User: What surface does this 86-residue minibinder cover on its target, a right-handed beta helix domain-containing protein from Bacteroidota?

Target: MIPTIHMIPFKHILFGAVVATAAPALAQQPRIVVQHAGSVQVFSDLGEAITAAQNNAELYLSGGSFVLPGGLALSKTLHFIGAGVHTDSTAASGPTILSTGTSANFRLNSSASGSSFSYITFNVPGNGICFGLGTSELDQTVESVEFHRCVFWQTVSLGVVAPCGSTSSFTECIFHSTLYGCNATTQVTRCIFDYQAGTGAEISAFQGGGLTMLNCVCLGTRIGDSGASVVMNSVFTRTSAPFWQSSGMTMTNNLLVSPDLTSNMGSFTESGNILGVPEGTIFMGESDTDYQFSDNLHLQSTCPGVGAGTDGTDMGIYGTDSPYKDGAMPHTPYFRKVNIAPGTDANGSLPVSVRVAAQPN

Starting binder: MSEEGKVIDVSFPLQVNSPSSTTEEVLFDFPPNVKPPPQKPGTNLVHRLTVRQKDKDGKTLSNSRLILIRDGELYAAGPKDSVKDD

Structure prediction before any mutation:
Amino acid sequence: MIPTIHMIPFKHILFGAVVATAAPALAQQPRIVVQHAGSVQVFSDLGEAITAAQNNAELYLSGGSFVLPGGLALSKTLHFIGAGVHTDSTAASGPTILSTGTSANFRLNSSASGSSFSYITFNVPGNGICFGLGTSELDQTVESVEFHRCVFWQTVSLGVVAPCGSTSSFTECIFHSTLYGCNATTQVTRCIFDYQAGTGAEISAFQGGGLTMLNCVCLGTRIGDSGASVVMNSVFTRTSAPFWQSSGMTMTNNLLVSPDLTSNMGSFTESGNILGVPEGTIFMGESDTDYQFSDNLHLQSTCPGVGAGTDGTDMGIYGTDSPYKDGAMPHTPYFRKVNIAPGTDANGSLPVSVRVAAQPN
Amino acid sequence: MSEEGKVIDVSFPLQVNSPSSTTEEVLFDFPPNVKPPPQKPGTNLVHRLTVRQKDKDGKTLSNSRLILIRDGELYAAGPKDSVKDD
């Protein structure tokens, strides 16, 4: 029997009457729910959950830290859904953090093609996330991998030995380190990049021109060695040319702090770019190059990037018909807090209290 | 350690009372003839909470979240969102 919602008028909040303490949520052991074809299994160990999961299973992760055994490569098509990357979107158990523990990286092989990751913070301190096995003659192509509303603290490598031919997409993600293309085909939409290494390029090695970047914000980040890639409707705060050593690149309707569009480029195509915009006039509330969730990357009303995207929306992450939601929040109504009583009351009712953010109508 | 769980679906519509993003807080009761499964020590109760909203074009926006209860402790697992035409 599926319970039917009994709606109670808004403004009645029975929040925390049974669960009035905030501290126990941080002490709880994390859980993984593996769901496939109506079957549900619950684990506390992520390696065990992966081993038990069938291809195309959904793995719902609670808040907390999850550690994969070192040396494990994901070799199944699985869909990982974390609790959220911002505390305000996690409902009860805090952000989901995925790690390999020590210095091991997190690898995907060709059998992981079609996998997806959502609402997860990756903190893989060794070598980050790697597509393929990293051998020159046996490196595998990993296709159709999707990342949605994730945070990357370390490098994302889309291959080790080119040409690997992997394909992927990143939507509404935050990159605190490098994205290495290894000649992959990749779309990056409404993402934030805040890494500036001081030398080279932090987004690089899409040598076949396989990068498509749409409506991103690059805080000091440079794109290099990426051939005939396409970059549109994005904002770059690097003070010198953010497009570097990428002959054949198409750059359309981007906003730049730099007075120079390119450096060490051969041929390229460009239109509608706005150059030499003082950084202090761009965003409502960015105080440094490091992105924090408290930053406000909406364009100031006087910024020339307002409405200047190819689709008539703002340049940067708040453009498109589905603008970025601060804290990597969903574009649907979403739960900020959830509380469910452990059992029914004397009338047979199960008290459920929720705090929901609605979308504008 | 794997454990089998049963999923109990809970869903509700959401009214938007503002032209901008709005936080709403609601309280639900289950109907009197619906009871959650008995809670055994060391087992999980799984609820799927779904919130729905109509957008300006009549499309249904929904988001679901799995809520696990084990020995009185509550864990919120990741959301699943969708947009559907009516």

Expert: It covers the target's C-terminal strands, including hydrophobic Phe335, Val338, Ile340, Val354 and Val356, and an adjoining surface around Val33, Val42 and Tyr60. All structures and binding outcomes here come from computation, not measurement. Each variant is made from, and compared with, the best design so far, called the baseline.

User: What does p.Leu74Val do to the binder?

Expert: Binder Leu74 rests against target Ile340, and its backbone hydrogen-bonds to target Gln28. Predicted affinity is probably lower, so the baseline stays. The variant cannot be placed reliably, though shorter valine may reach Ile340 less well.

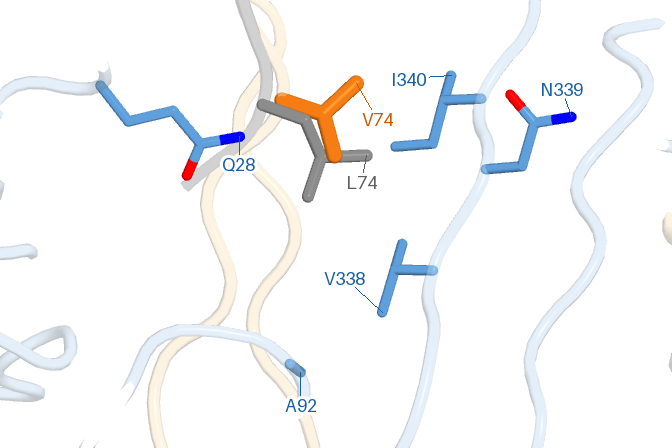
The p.Leu74Val site near target Gln28 and Ile340, with the old side chain gray, the new one orange and target residues blue. These views use one predicted model apiece and draw its polar contacts as dashes; the text counts only contacts that most of the models share.

User: And p.His47Glu?

Expert: Binder His47 also lies against target Ile340. The mutation is predicted to impair binding and is dropped. Its new contacts are uncertain, but a carboxylate plausibly makes a poor neighbor for this hydrophobic side chain.

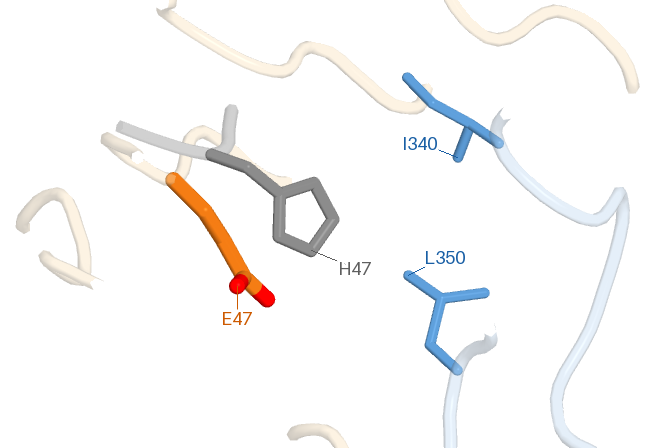
The p.His47Glu site with target Ile340 and Leu350.

User: What about p.Glu25Trp?

Expert: Binder Glu25 forms a salt bridge with target Arg355. Tryptophan is expected to reduce affinity, so glutamate stays. No dependable arrangement emerges, but a neutral ring cannot supply the charge pairing, which may explain the loss.

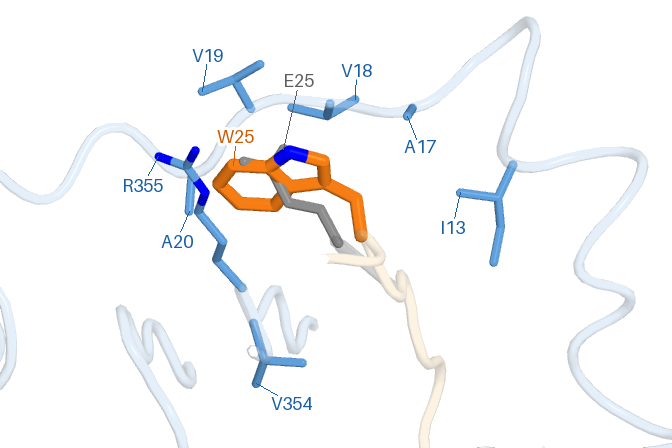
The p.Glu25Trp site with target residues including Val354 and Arg355.

User: How does p.Val26Tyr fare?

Expert: Binder Val26 touches target Val354 and pairs with it through a backbone hydrogen bond. Predicted affinity is lower, and valine is retained. The variant's geometry is unresolved; a bulky ring might crowd the paired strands.

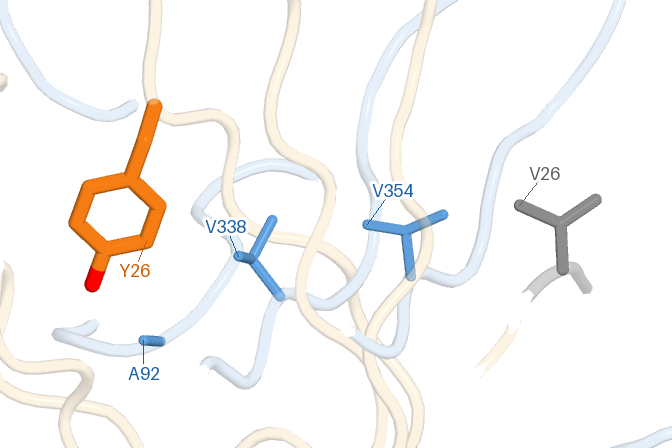
The p.Val26Tyr variant overlaid on the baseline's pose, with target Val338 and Val354.

User: What happens with p.Glu3Gln?

Expert: Binder Glu3, in a loop, shares a backbone hydrogen bond with target Val42. The change is predicted to impair binding and is discarded. There is no trustworthy placement, and the old contact does not explain the result, since glutamine has the same backbone.

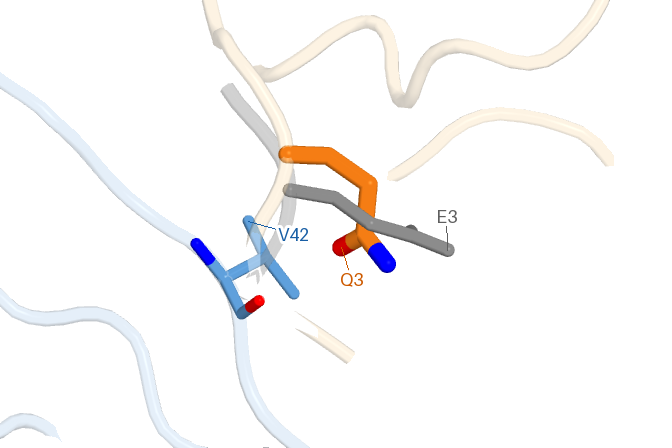
The p.Glu3Gln site with target Val42.

User: And the pair p.Glu25Tyr + p.Asp81Tyr?

Expert: Binder Glu25 pairs with target Arg355, while binder Asp81 forms a salt bridge with target Arg149 and touches Thr332. Predicted affinity is far lower, leaving the starting design as the baseline. The new contacts cannot be assigned. Removing acidic partners from both arginines is a likely cost, but neither mutation's share is isolated.

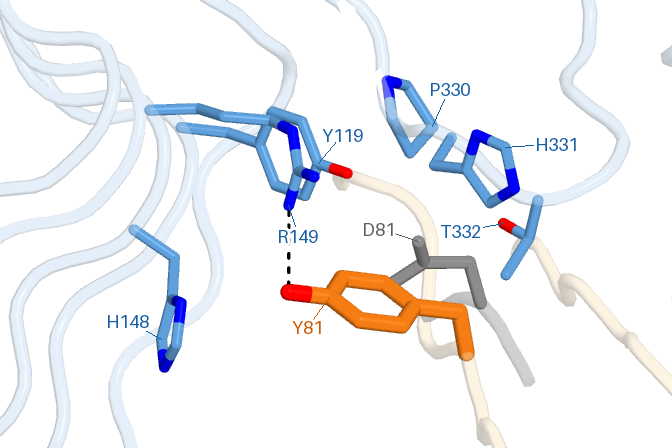
The p.Asp81Tyr site with target Tyr119, Arg149 and Thr332.

User: What of p.Thr22Ser + p.Ala77Leu?

Expert: Both sit in binder loops: Thr22 shares a backbone hydrogen bond with target Ala358, and Ala77 touches target Tyr60. Together they are predicted to improve binding, and both enter the baseline.

Ser22 keeps the backbone bond, while Leu77 spreads across target Val33, Tyr60, Leu61 and Ser62. Binder Tyr75 also reaches Ser62, although binder Val26 loses its bond to target Val354 and binder Leu27 leaves target Ser353. Leucine plausibly fills space that alanine leaves empty, but serine may contribute too.

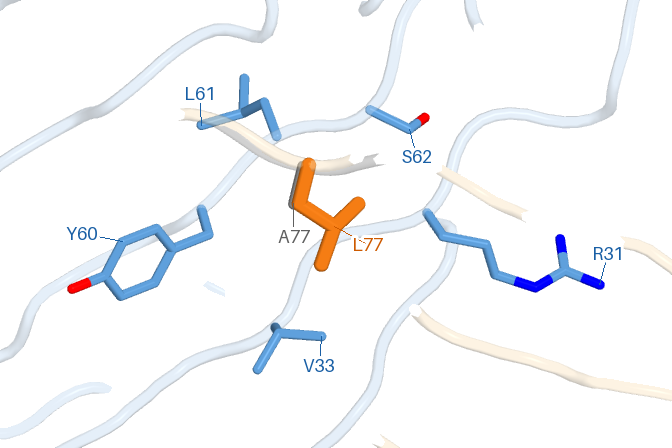
The p.Ala77Leu site with target Val33, Tyr60, Leu61 and Ser62.

User: How about p.Pro36Glu + p.Val46Trp?

Expert: Binder Pro36, in a loop, meets target Thr344; binder Val46, in a strand, has no consistent partner. The pair is expected to reduce affinity greatly and is dropped.

Glu36 makes no lasting contact, and Trp46 only grazes target Val40. The binder shifts, and its N-terminal residues lose their contacts with target Val42, Phe43 and Glu48. Lost proline rigidity, added bulk or both could be responsible.

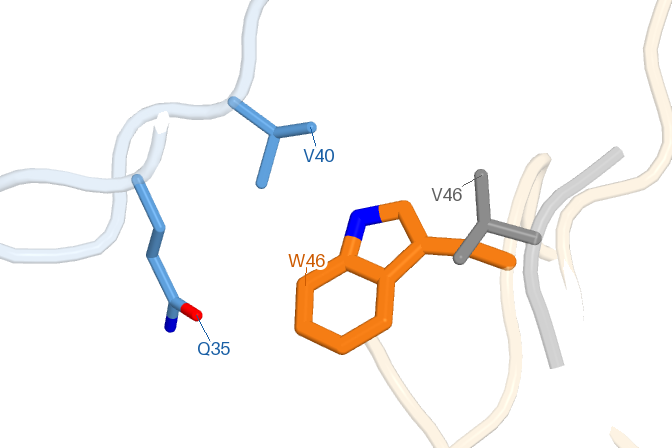
The p.Val46Trp site with target Gln35 and Val40.

User: What follows from p.Val16Ile + p.Asn63Gln?

Expert: Binder Val16 just brushes target Ala358. Binder Asn63 hydrogen-bonds to target Thr332 and the Pro333 backbone, and lies against Pro333 and Tyr334. Predicted affinity is higher, so both mutations carry forward.

Ile16 contacts target Val356 and Ala358, while Gln63 lies along target Tyr334 and Phe335, bonding to the latter's backbone. Elsewhere, contacts form with target Leu350, Val352 and Asn361, and others with Gln35 and Glu58 disappear. Each side chain gains a carbon, so extra reach may help, though their effects cannot be separated.

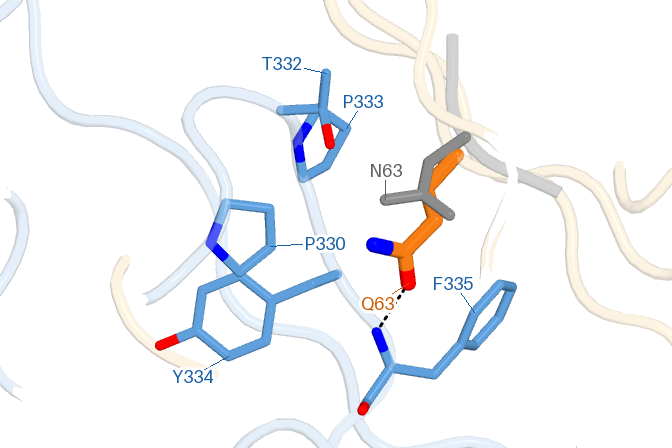
The p.Asn63Gln site with target Thr332, Pro333, Tyr334 and Phe335.

User: What does p.Leu74Thr do?

Expert: In this baseline, binder Leu74 touches target Asn339 and bonds through its backbone to target Gln28. Threonine is predicted to impair binding severely, so leucine stays.

Thr74 keeps that bond and meets target Val338 and Ile340, but the binder moves, gaining contacts at target Gln35, Val40 and Thr332 while losing some at Gln359 and Asn361. Valine and threonine both branch close to the backbone, suggesting that leucine's longer shape suits this position.

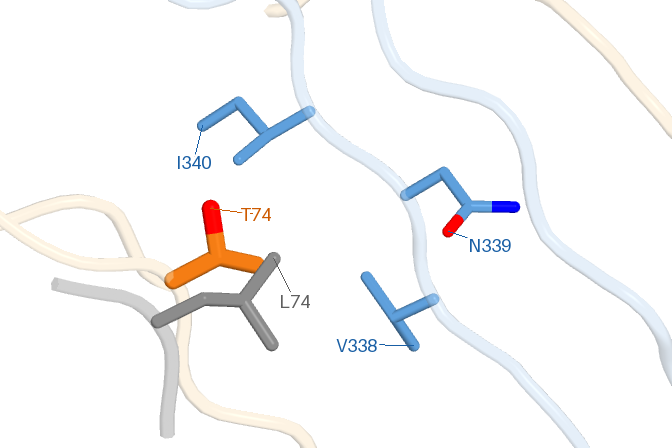
The p.Leu74Thr site with target Val338, Asn339 and Ile340.

User: And p.Gln39Glu + p.Ile69Thr?

Expert: Binder Gln39 skims target Pro342, and binder Ile69 sits against target Ile340. Predicted affinity is much lower, and neither is kept. The complex cannot be modelled with confidence. Threonine may weaken hydrophobic packing at Ile340, but the added charge could also matter.

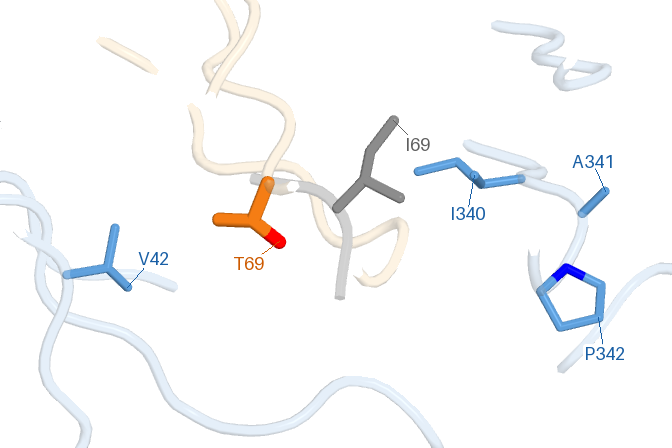
The p.Ile69Thr site with target Val42, Ile340 and Pro342.

User: What about p.Pro31Val?

Expert: Binder Pro31 lies in the strand that pairs with the target but has no persistent contact itself. Valine is expected to reduce affinity sharply, so proline remains. No reliable placement emerges, and contacts offer no explanation; proline might support the binder's local shape.

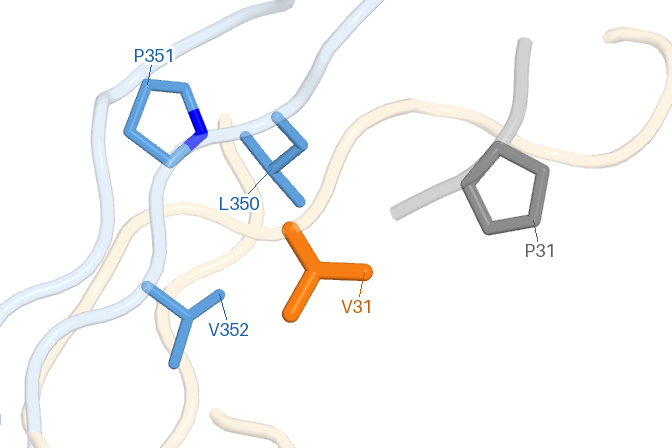
The p.Pro31Val variant overlaid on the baseline's pose, with target Leu350, Pro351 and Val352.

User: How does p.Gln39Phe compare?

Expert: Binder Gln39, in a loop, makes only glancing contact with target Pro342. Predicted affinity is essentially unchanged, and the baseline stands. Phe39 does settle against Pro342, but that contact apparently adds little.

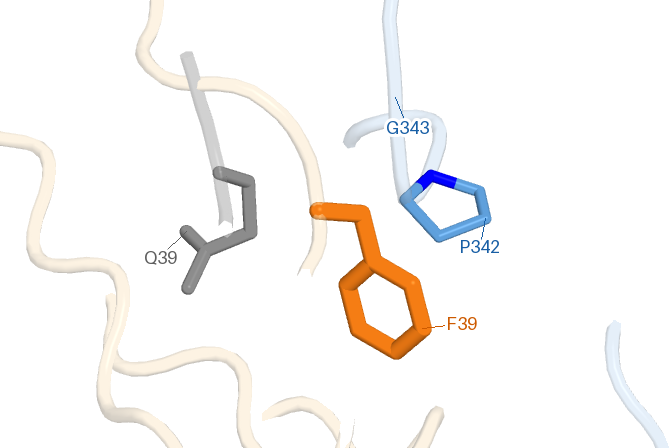
The p.Gln39Phe site with target Pro342 and Gly343.

User: And p.Gln53Phe?

Expert: Binder Gln53 contacts target Pro333, Ala358 and Gln359, hydrogen-bonding to the Gln359 backbone. The mutation is predicted to impair binding and is set aside.

Phe53 retains only Pro333, and binder Ile16, Pro19 and Val51 lose contacts too. The ring cannot replace the amide's hydrogen bond, which probably helps hold the target's tail.

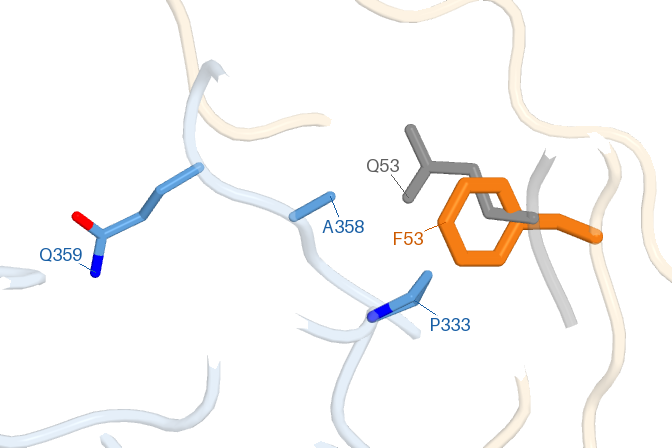
The p.Gln53Phe site with target Pro333, Ala358 and Gln359.

User: What happens with p.Pro32Thr?

Expert: Binder Pro32, in the pairing strand, has no stable target contact. Threonine is expected to enhance affinity and joins the baseline.

Thr32 forms a backbone hydrogen bond with target Leu350, while binder Pro19 loses touch with target Asn361. Proline lacks an amide hydrogen and restricts the backbone, so replacing it plausibly lets the strand pairing extend.

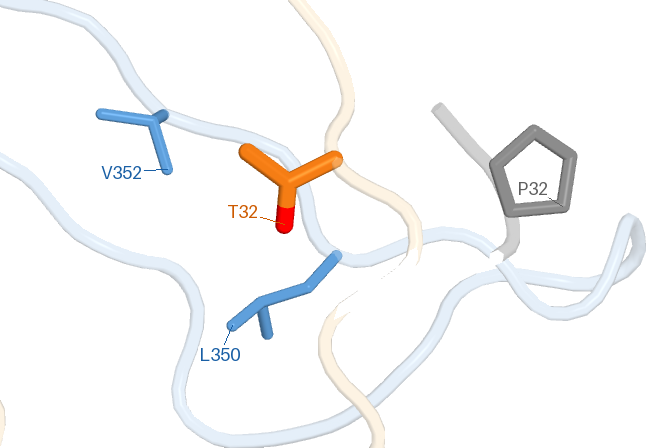
The p.Pro32Thr site with target Leu350 and Val352, the old binder overlaid on the new pose.

User: Which design comes out best overall?

Expert: The one carrying p.Val16Ile + p.Thr22Ser + p.Pro32Thr + p.Asn63Gln + p.Ala77Leu. Its predicted affinity is far higher than the starting design's, and its interface is modelled confidently.

Final binder: MSEEGKVIDVSFPLQINSPSSSTEEVLFDFPTNVKPPPQKPGTNLVHRLTVRQKDKDGKTLSQSRLILIRDGELYALGPKDSVKDD

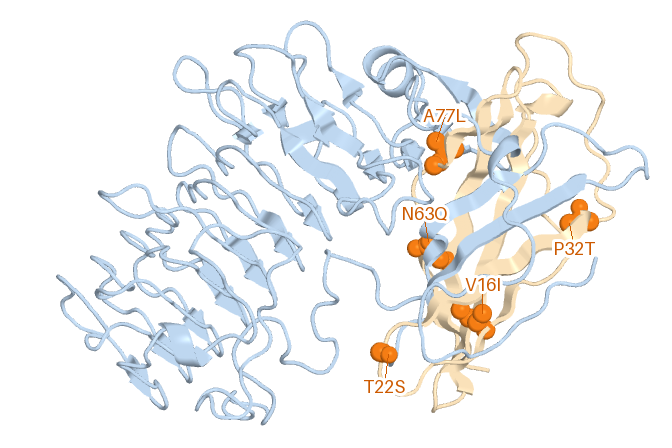
The whole final complex, with the target pale blue, the binder pale orange and the mutated side chains as orange spheres.

User: What does this target want from a binder?

Expert: The predictions favor extended backbone pairing. Binder Glu24, Val26, Phe28, Phe30 and Thr32 bond to target Ala358, Val356, Val354, Val352 and Leu350 respectively, a register shifted by two residues from the start.

They also favor hydrophobic cover: binder Leu49, Ile67, Ile69 and Leu74, joined by His47, around target Ile340; binder Ile16 and Val51 at target Val356; and binder Leu77 beside target Tyr60. Binder Gln53 and Gln63 supply amides that bond to the target's backbone, and acidic binder Glu25 now pairs with target Arg336. Support for Ile16, Gln63 and Leu77 comes only from paired mutations.

In the binder, the predictions argue against short, beta-branched residues at 74, glutamate at 47, valine in place of Pro31, and the aromatic replacements tried at 25, 26 and 53.